# Designing a nanobody against Leucobacter glutaredoxin

This site on glutaredoxin from Leucobacter poses a problem of mixed chemistry. Its helices put greasy isoleucine and leucine side chains beside positively charged arginine and lysine, while neighbouring loops offer a tyrosine ring and polar groups. A binder has to cover the hydrophobic surface without stranding the charges. All structures and binding effects here come from computation, and none is a laboratory measurement.

Target sequence: MPTQQITIFTAGPSCIQCRLTEKLLSSLGFAYELRPADALSDELRAQAMALGAVIQAPLVLVRDASGELAQAWGGYRPDLIDVLAGERMLAA

Starting nanobody: QVQLQESGGGLVQPGGSLRLSCAASGLTFPPNVWGWFRQAPGKEREFVAMIDLIVGRTDYADSVKGRFTISRDNGKNTVYLQMDSLKPEDTAVYYCAAFQVPRGPFSPEVAEPSWGQGTQVTVSS

Structure prediction before any mutation:
């Protein structure tokens, strides 16, 4: 089964919420791509906002197996990460 | 809105120990994520330790694993950093950070972290 793709736009090593997000995802066994926050395109910003994301670091984007942006959020959201982990367990 | 005050810094010889404290005030509900960072002169601020009360995890920078321990005072809005086997490279201003992460999928706004003013730790022979 194709896997979800997670991308994190990070503000770098001084960003506490970015580090928390990366560590929790890693501890739960998620793979993710890191990109610098200044690489966020206007189009992708608008798509994230349309999904309800507050635009702040880290901006986390979740694409479904088809490659479509399915979820987006800003900041450290362990509640949303826990939901992703639970959905993965149920799908297994 | 959370106000943080670090304490416990000082001058210590290599191999010594210090215990830093970070007390939170200004709110009725305590922060649920806490961290310690440090900044040496001419260097960027670096992560030291974190306690995440939401998911029940701690994490440490590799440079301090096995020597530093983050903990929380049960029943108080205080976290600690126990620093053992101190080395000259641990010399820095240590900053506490804390914030209240919203719980549940209906809380889209993320609280901004609060930082303390810092406490100096100097490890010198």
């Amino acid at each position: 089964m194709p896997t979800q793709q997670i991308t994190i736009f990070t503000a770098g090593p001084s960003c506490i919420q970015c580090r928390l997000t990366e560590k929790l995802l890693s501890s739960l066994g998620f793979a993710y791509e890191l990109r610098p926050a200044d690489a966020l395109s206007d189009e992708l910003r608008a798509q994230a906002m349309a999904l309800g994301a507050v635009i702040q670091a880290p901006l986390v984007l979740v694409r479904d197996a088809s490659g479509e942006l399915a979820q987006a959020w800003g900041g450290y959201r362990p509640d949303l990460i826990d939901v992703l982990a639970g959905e993965r367990m149920l799908a297994a | 809105q959370v106000q943080l005050q670090e304490s416990g810094g000082g001058l210590v010889q290599p191999g010594g120990s210090l215990r830093l404290s970070c007390a939170a005030s200004g709110l009725t509900f305590p922060p649920n994520v806490w961290g310690w960072f440090r900044q040496a002169p001419g260097k960027e601020r670096e992560f030291v330790a974190m306690i995440d009360l939401i998911v029940g995890r701690t994490d440490y920078a590799d440079s301090v694993k096995g020597r530093f321990t983050i903990s929380r005072d049960n029943g108080k809005n205080t976290v600690y950093l126990q620093m053992d086997s101190l080395k000259p490279e641990d010399t820095a201003v240590y900053y506490c950070a804390a914030f209240q992460v919203p719980r549940g999928p209906f809380s889209p706004e993320v609280a901004e972290p609060s930082w303390g003013q810092g406490t100096q730790v100097t490890v010198s022979s």

Numbering is sequential along each chain, with no antibody scheme applied. Every mutation is in the binder, and each step is compared with the baseline, the best design so far.

## 1. Val33 to Ala, Asp59 to Gly, Pro113 to Ala

The predicted effect is negative. In the baseline, Val33 in CDR1 rests on target Leu20, Pro113 in CDR3 touches target Ile16, and Asp59 in CDR2 forms salt bridges with target Arg19 and Lys23. The variant cannot be placed with confidence. It gives up both hydrophobic bulk and a complementary charge, and either could matter.

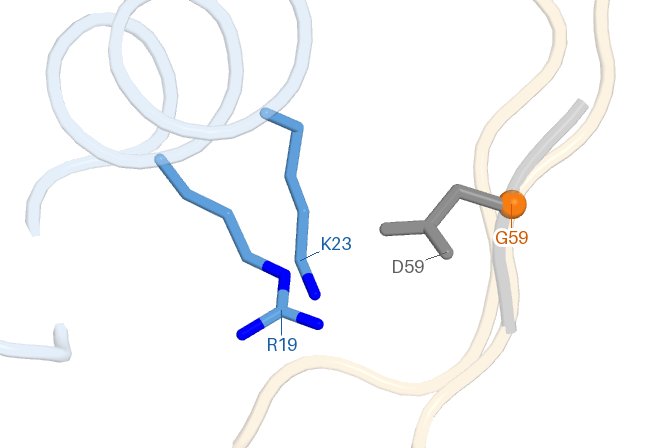
Asp59 to Gly, laid onto the earlier pose by target Arg19 and Lys23, with the old side chain gray, the new orange and target residues blue. In every panel, a dashed line is a polar contact in that particular model; the description keeps to bonds found in a majority of the models.

## 2. Arg57 to Ile, Phe106 to His, Glu109 to Pro

This variant is predicted to bind better and becomes the baseline. Arg57 in CDR2 only grazes the target, whereas Ile57 settles against target Leu20, Lys23 and Leu24. A hydrocarbon side chain plausibly suits those leucines and the lysine's stem better than another positive charge does.

In CDR3, position 106 has no steady contact either way, and Pro109 newly brushes target Val54 and Gln56. Contacts from binder Ile54, Gly104 and Pro113 are lost, so the gain is a net result of the whole set.

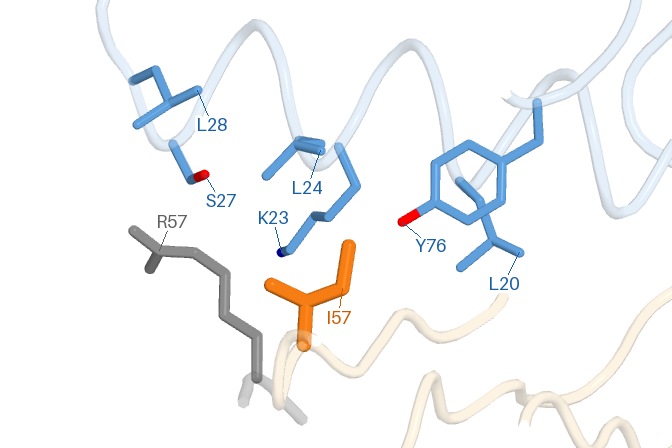
Arg57 to Ile near target Leu20, Lys23 and Leu24.

## 3. Asp59 to Leu, Ser107 to Arg, Val110 to Ala

By the model, this design is much less likely to bind. No reliable pose emerges. Leucine cannot replace Asp59's salt bridge to target Arg19, alanine offers less than Val110 to pack against target Gln17, and Arg107 may bring like charges together near target Arg77.

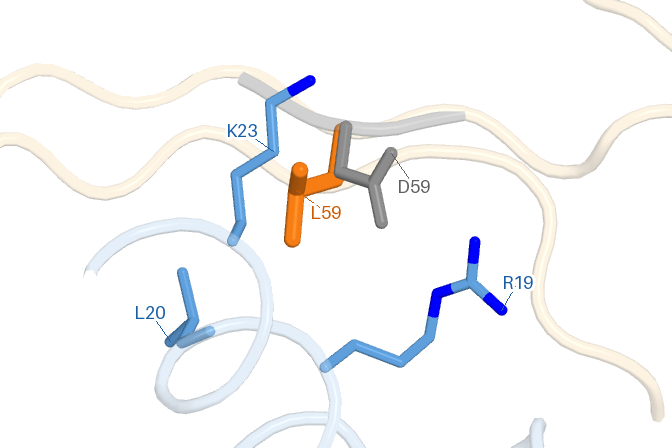
Asp59 to Leu, overlaid on the earlier pose beside target Arg19, Leu20 and Lys23.

## 4. Thr58 to Asn, Phe99 to Asp, Gly104 to Tyr

Predicted binding is about unchanged, and the baseline stays. In CDR3, Phe99 lies against target Ile16 and Gln17, while Asp99 instead hydrogen bonds to that glutamine. Tyr104 makes firmer contact with target Asp79, and position 58 still skims target Lys23. Other contacts come and go, including loss of the salt bridge from Asp59 to target Arg19, and the exchanges seem to balance.

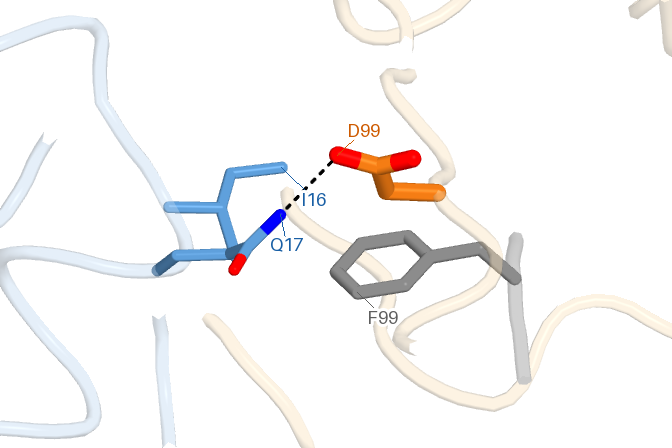
Phe99 to Asp beside target Ile16 and Gln17.

## 5. Asp52 to Lys, Gly104 to Ser, Val110 to Ile

The predicted effect is strongly negative. Asp52 in CDR2 normally hydrogen bonds to target Tyr76, and a long, positive lysine may not fit there. Ile110 adds bulk by target Gln17, and Ser104 restricts a glycine position near target Arg77. With no trustworthy pose, these remain guesses.

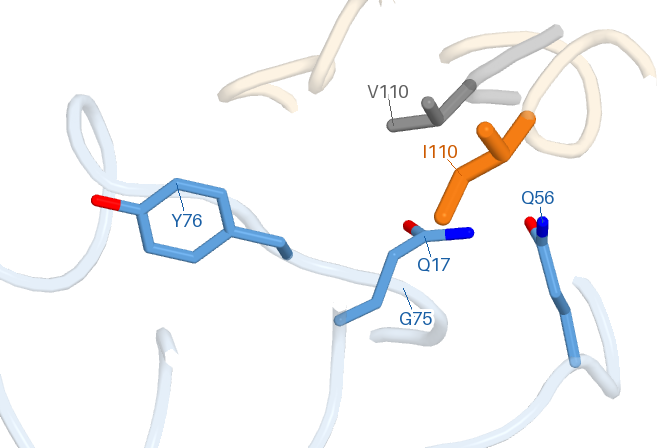
Val110 to Ile, superposed on the earlier pose near target Gln17, Gln56 and Tyr76.

## 6. Asp52 to Tyr, Pro109 to Ser

Binding is predicted to be far worse. The variant's placement is uncertain. Pro109 only brushes target Val54 and Gln56 in this baseline, so suspicion falls more on the large ring replacing Asp52 against target Tyr76, although serine could also loosen CDR3.

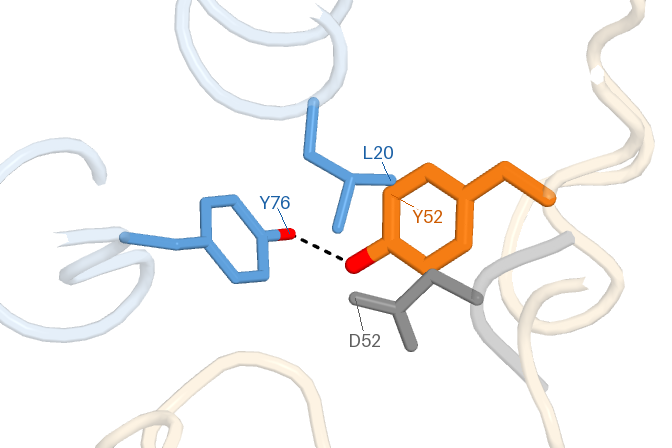
Asp52 to Tyr next to target Leu20 and Tyr76.

## 7. Trp34 to Tyr, Val101 to Arg, Pro109 to Asn

The predicted effect is neutral, so nothing is carried forward. Arg101 in CDR3 keeps valine's contacts with target Tyr76 and Pro78, perhaps through its hydrocarbon stem. Position 34 makes no steady contact, and Asn109, like proline, touches the target only lightly.

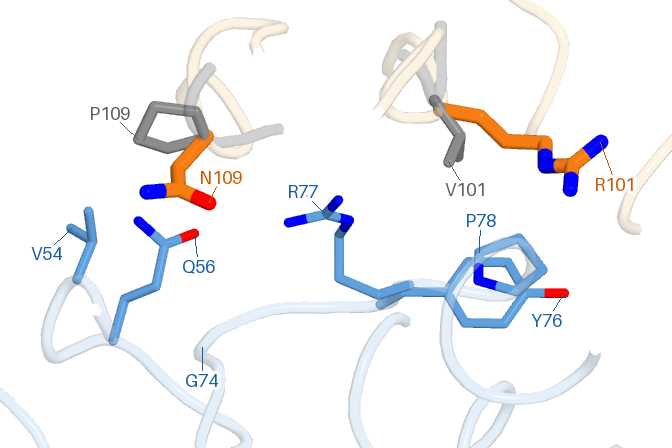
Pro109 to Asn and Val101 to Arg near target Gln56, Tyr76, Arg77 and Pro78.

## 8. Asp52 to Gly, Asp59 to Thr

The model makes this variant much less likely to bind. It finds no dependable pose. Glycine has no side chain to meet target Tyr76, and neutral threonine cannot form a salt bridge with target Arg19. Removing both carboxylates also leaves CDR2 less complementary to a positively charged helix.

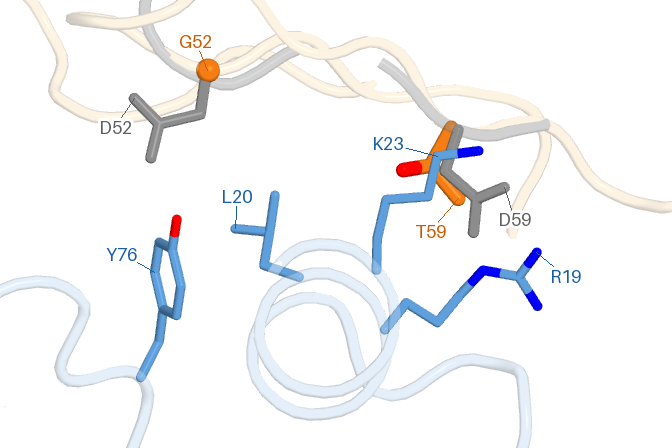
Asp59 to Thr and Asp52 to Gly, laid onto the earlier pose by target Arg19, Lys23 and Tyr76.

## 9. Phe99 to Ile, Ser107 to Gly, Pro109 to Arg

This design is predicted to bind about as well as the baseline, which stays. Ile99 still covers target Ile16 but no longer reaches target Gln17. Gly107 drops a faint contact with target Arg77, and Arg109 merely grazes target Gln56. Together with step 4, this suggests that position 99 need not be aromatic.

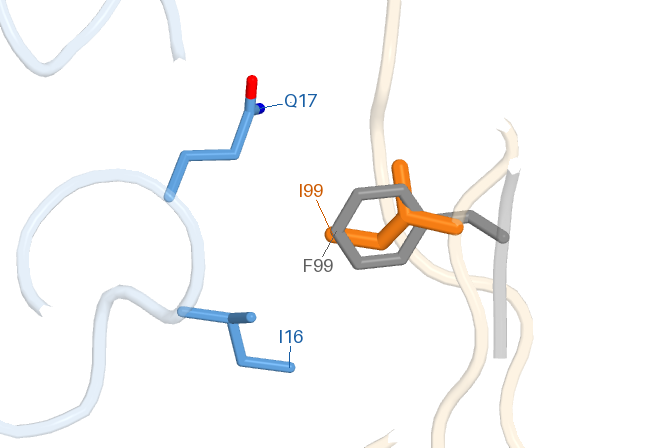
Phe99 to Ile beside target Ile16 and Gln17.

## 10. Asn32 to Asp, Gly104 to Gln, Val110 to Pro

The predicted effect is strongly positive, and this is the new baseline. Val110 packs against target Gln17 and makes a backbone hydrogen bond to target Gln56, whereas Pro110's backbone bonds to target Gln17. Neither Asp32 nor Gln104 touches the target steadily.

The surrounding loop engages more fully: His106 meets target Asp79, Pro108 meets target Gly75 and Arg77, and Pro109 now lies against target Gln17 and Tyr76 with a backbone bond to target Gln56. Consecutive prolines may hold CDR3 in a fitting shape, though no single mutation can take the credit.

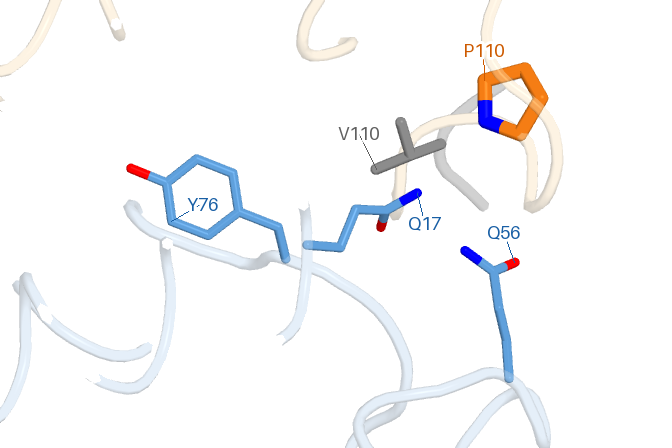
Val110 to Pro among target Gln17, Gln56 and Tyr76.

## 11. Asp52 to Tyr, Ile57 to Asp, Val101 to Ile

Predicted binding is much worse. No confident placement is found. Tyr52 again may crowd the space by target Leu20 and Tyr76, while Asp57 puts a charge where isoleucine covers target Leu24. The change at 101, against target Tyr76 and Pro78, is chemically milder.

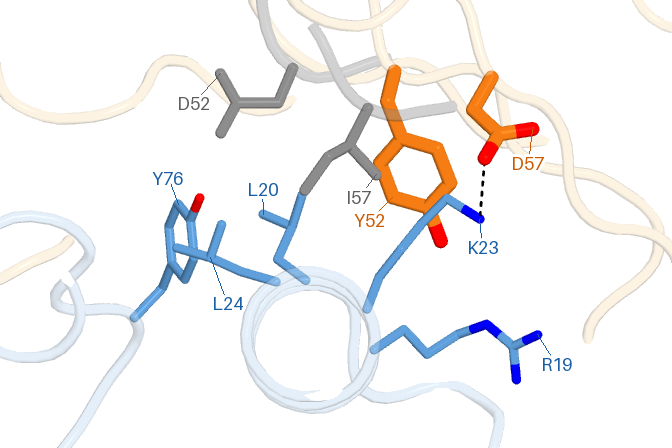
Asp52 to Tyr and Ile57 to Asp near target Leu20, Lys23, Leu24 and Tyr76.

## 12. Ser107 to Ile, Pro109 to Gly

By the model, binding becomes far less likely. Gly109 keeps only a light touch on target Gln56, losing proline's packing and backbone bond, and Ile107 makes no steady contact. His106 and Pro108 also let go, despite a new backbone bond from Pro105 to target Arg77. Position 109 tolerated changes in steps 7 and 9, but seems to matter more now that it is seated against the target.

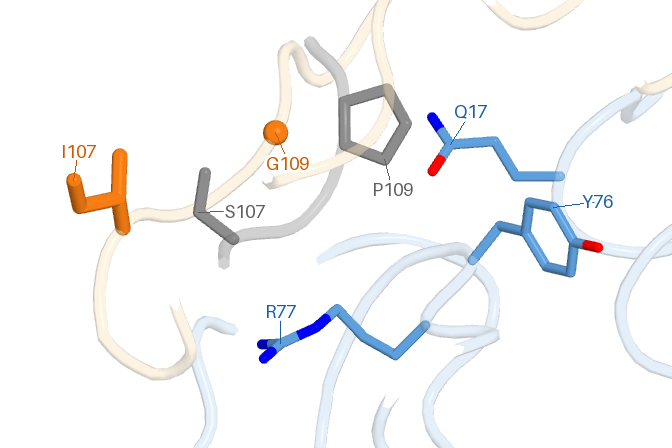
Pro109 to Gly and Ser107 to Ile by target Gln17, Tyr76 and Arg77.

## 13. Pro109 to Leu, Ala111 to Arg

Here the predicted effect is strongly negative. Leu109 has no steady contact, and His106 and Pro108 again come away. Position 111 trades packing on target Gln56 for a backbone bond to target Gln17. Leucine is hydrophobic too, so proline's contribution may lie in its shape.

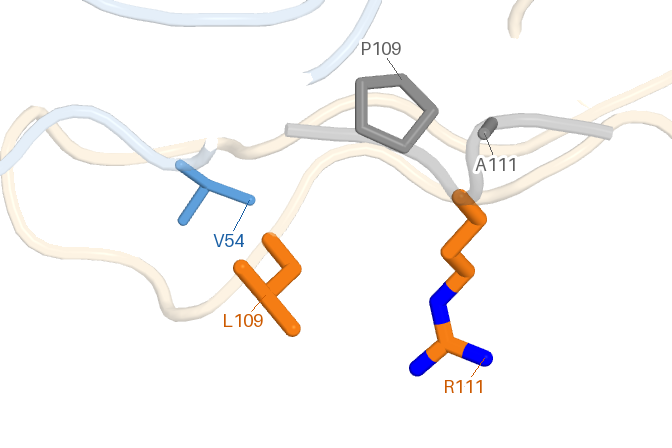
Pro109 to Leu and Ala111 to Arg near target Val54, with the old binder laid onto the new pose.

## 14. Val33 to Leu, Ile57 to Val

The variant is predicted to bind far worse. Leu33 keeps target Leu20 and adds target Tyr76, while the shorter Val57 touches target Leu20 and Lys23 but misses Leu24. Val101 loses target Tyr76 and Pro78, and Phe99 loses target Gln17. Even conservative swaps appear able to upset this closely fitted patch.

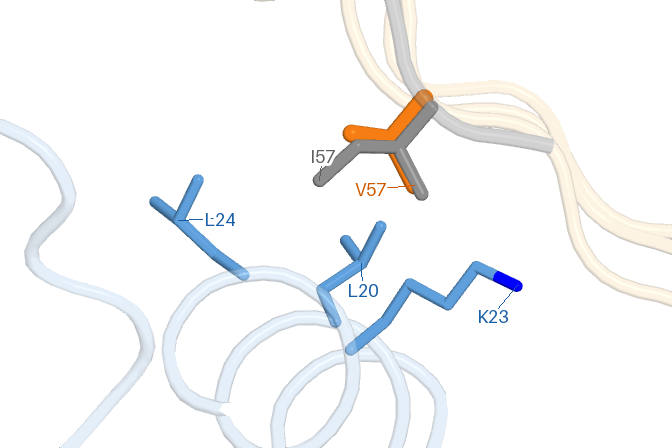
Ile57 to Val against target Leu20, Lys23 and Leu24.

## 15. Ser107 to Ala, Ala111 to Arg

The predicted effect is positive, making this the baseline. Arg111 keeps alanine's contact with target Gln56 and adds a hydrogen bond to the backbone of target Ile55, a natural job for a long hydrogen bond donor. Ala107 stays peripheral, near target Tyr76 and Arg77, and Pro108 loses target Gly75. Arg111 also appears in step 13, which points to Leu109 as the likelier problem there.

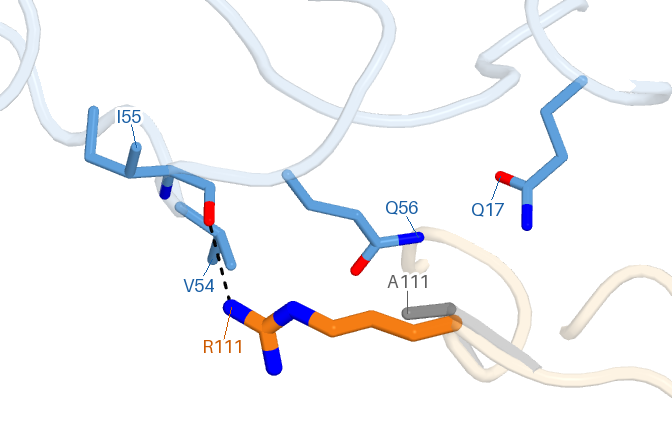
Ala111 to Arg near target Val54, Ile55 and Gln56.

## 16. Gly35 to Ala, Asp52 to Ala

The model shows no clear change in binding, and the baseline is kept. Ala35 in CDR1 firms up a light contact with target Ile16, and binder Val55 gains target Leu24. Ala52 still touches target Leu20 but cannot hydrogen bond to target Tyr76. That bond is therefore dispensable in this combination, perhaps offset by the new packing.

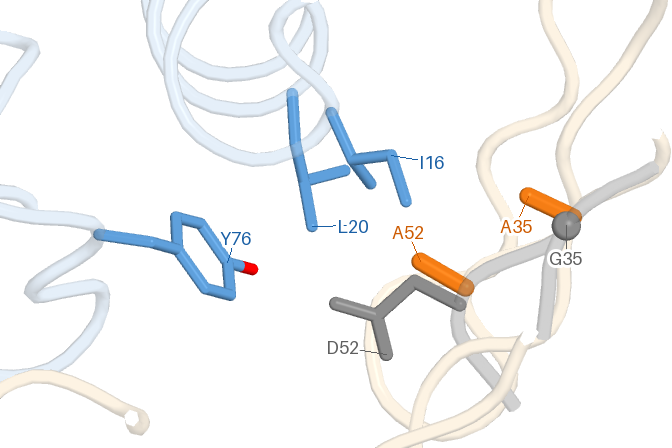
Asp52 to Ala and Gly35 to Ala beside target Ile16, Leu20 and Tyr76.

## 17. Thr58 to Gly, Pro109 to Tyr, Arg111 to Ser

This design is less likely to bind, by the model. Tyr109 retains target Tyr76 and the backbone bond to target Gln56, but loses target Gln17. Ser111 still touches target Gln56 without reaching the backbone of target Ile55, and position 58 remains marginal. Framework Phe47 also loses target Ser14, and new contacts elsewhere apparently do not compensate.

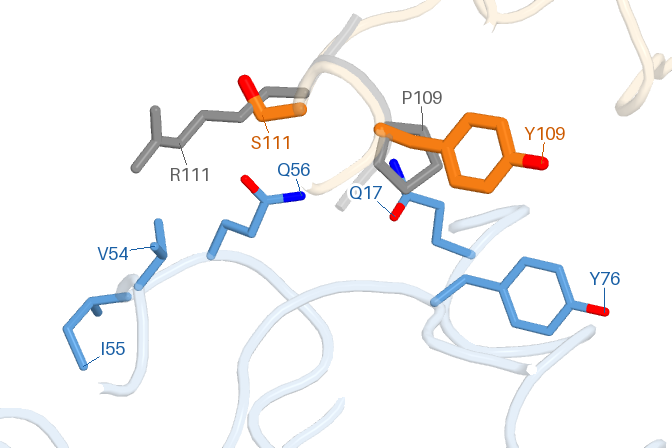
Pro109 to Tyr and Arg111 to Ser near target Gln17, Ile55, Gln56 and Tyr76.

## What this target wants from a binder

The best design comes from step 15 and carries the mutations of steps 2, 10 and 15. It is predicted to bind far better than the start, with a confidently modelled interface.

Final sequence: QVQLQESGGGLVQPGGSLRLSCAASGLTFPPDVWGWFRQAPGKEREFVAMIDLIVGITDYADSVKGRFTISRDNGKNTVYLQMDSLKPEDTAVYYCAAFQVPRQPHAPPPREPSWGQGTQVTVSS

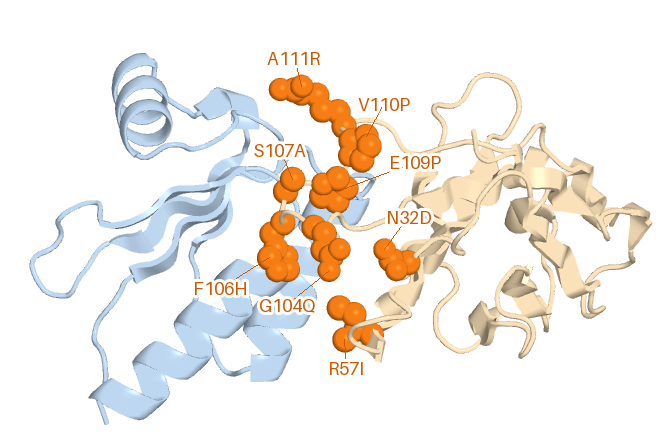
The final complex, with the target pale blue, the binder pale orange and side chains that differ from the start as orange spheres.

The predictions favor well-fitted hydrophobic cover on the target helix: Val33, Met50 and Ile57 on target Leu20, with Ile57 extending to target Leu24, and Phe37 and Phe99 on target Ile16. Phe47 adds contacts with target Ser14 and Arg19. They also favor a carboxylate at binder position 59, facing target Arg19 and Lys23, and a compact Asp or Ala at 52.

In CDR3, they favor Val101 against target Tyr76 and Pro78, prolines at 108 to 110 along target Arg77, Tyr76 and Gln17, and Arg111 reaching the backbone of target Ile55. Position 99 appears more forgiving.

The changes to avoid are replacing Asp59, putting a large residue or glycine at 52, resizing Val33, shortening Ile57 or making it acidic, and replacing Pro109 once the loop is seated. Each is seen only alongside other mutations, so these are patterns in the predictions, with no single cause established.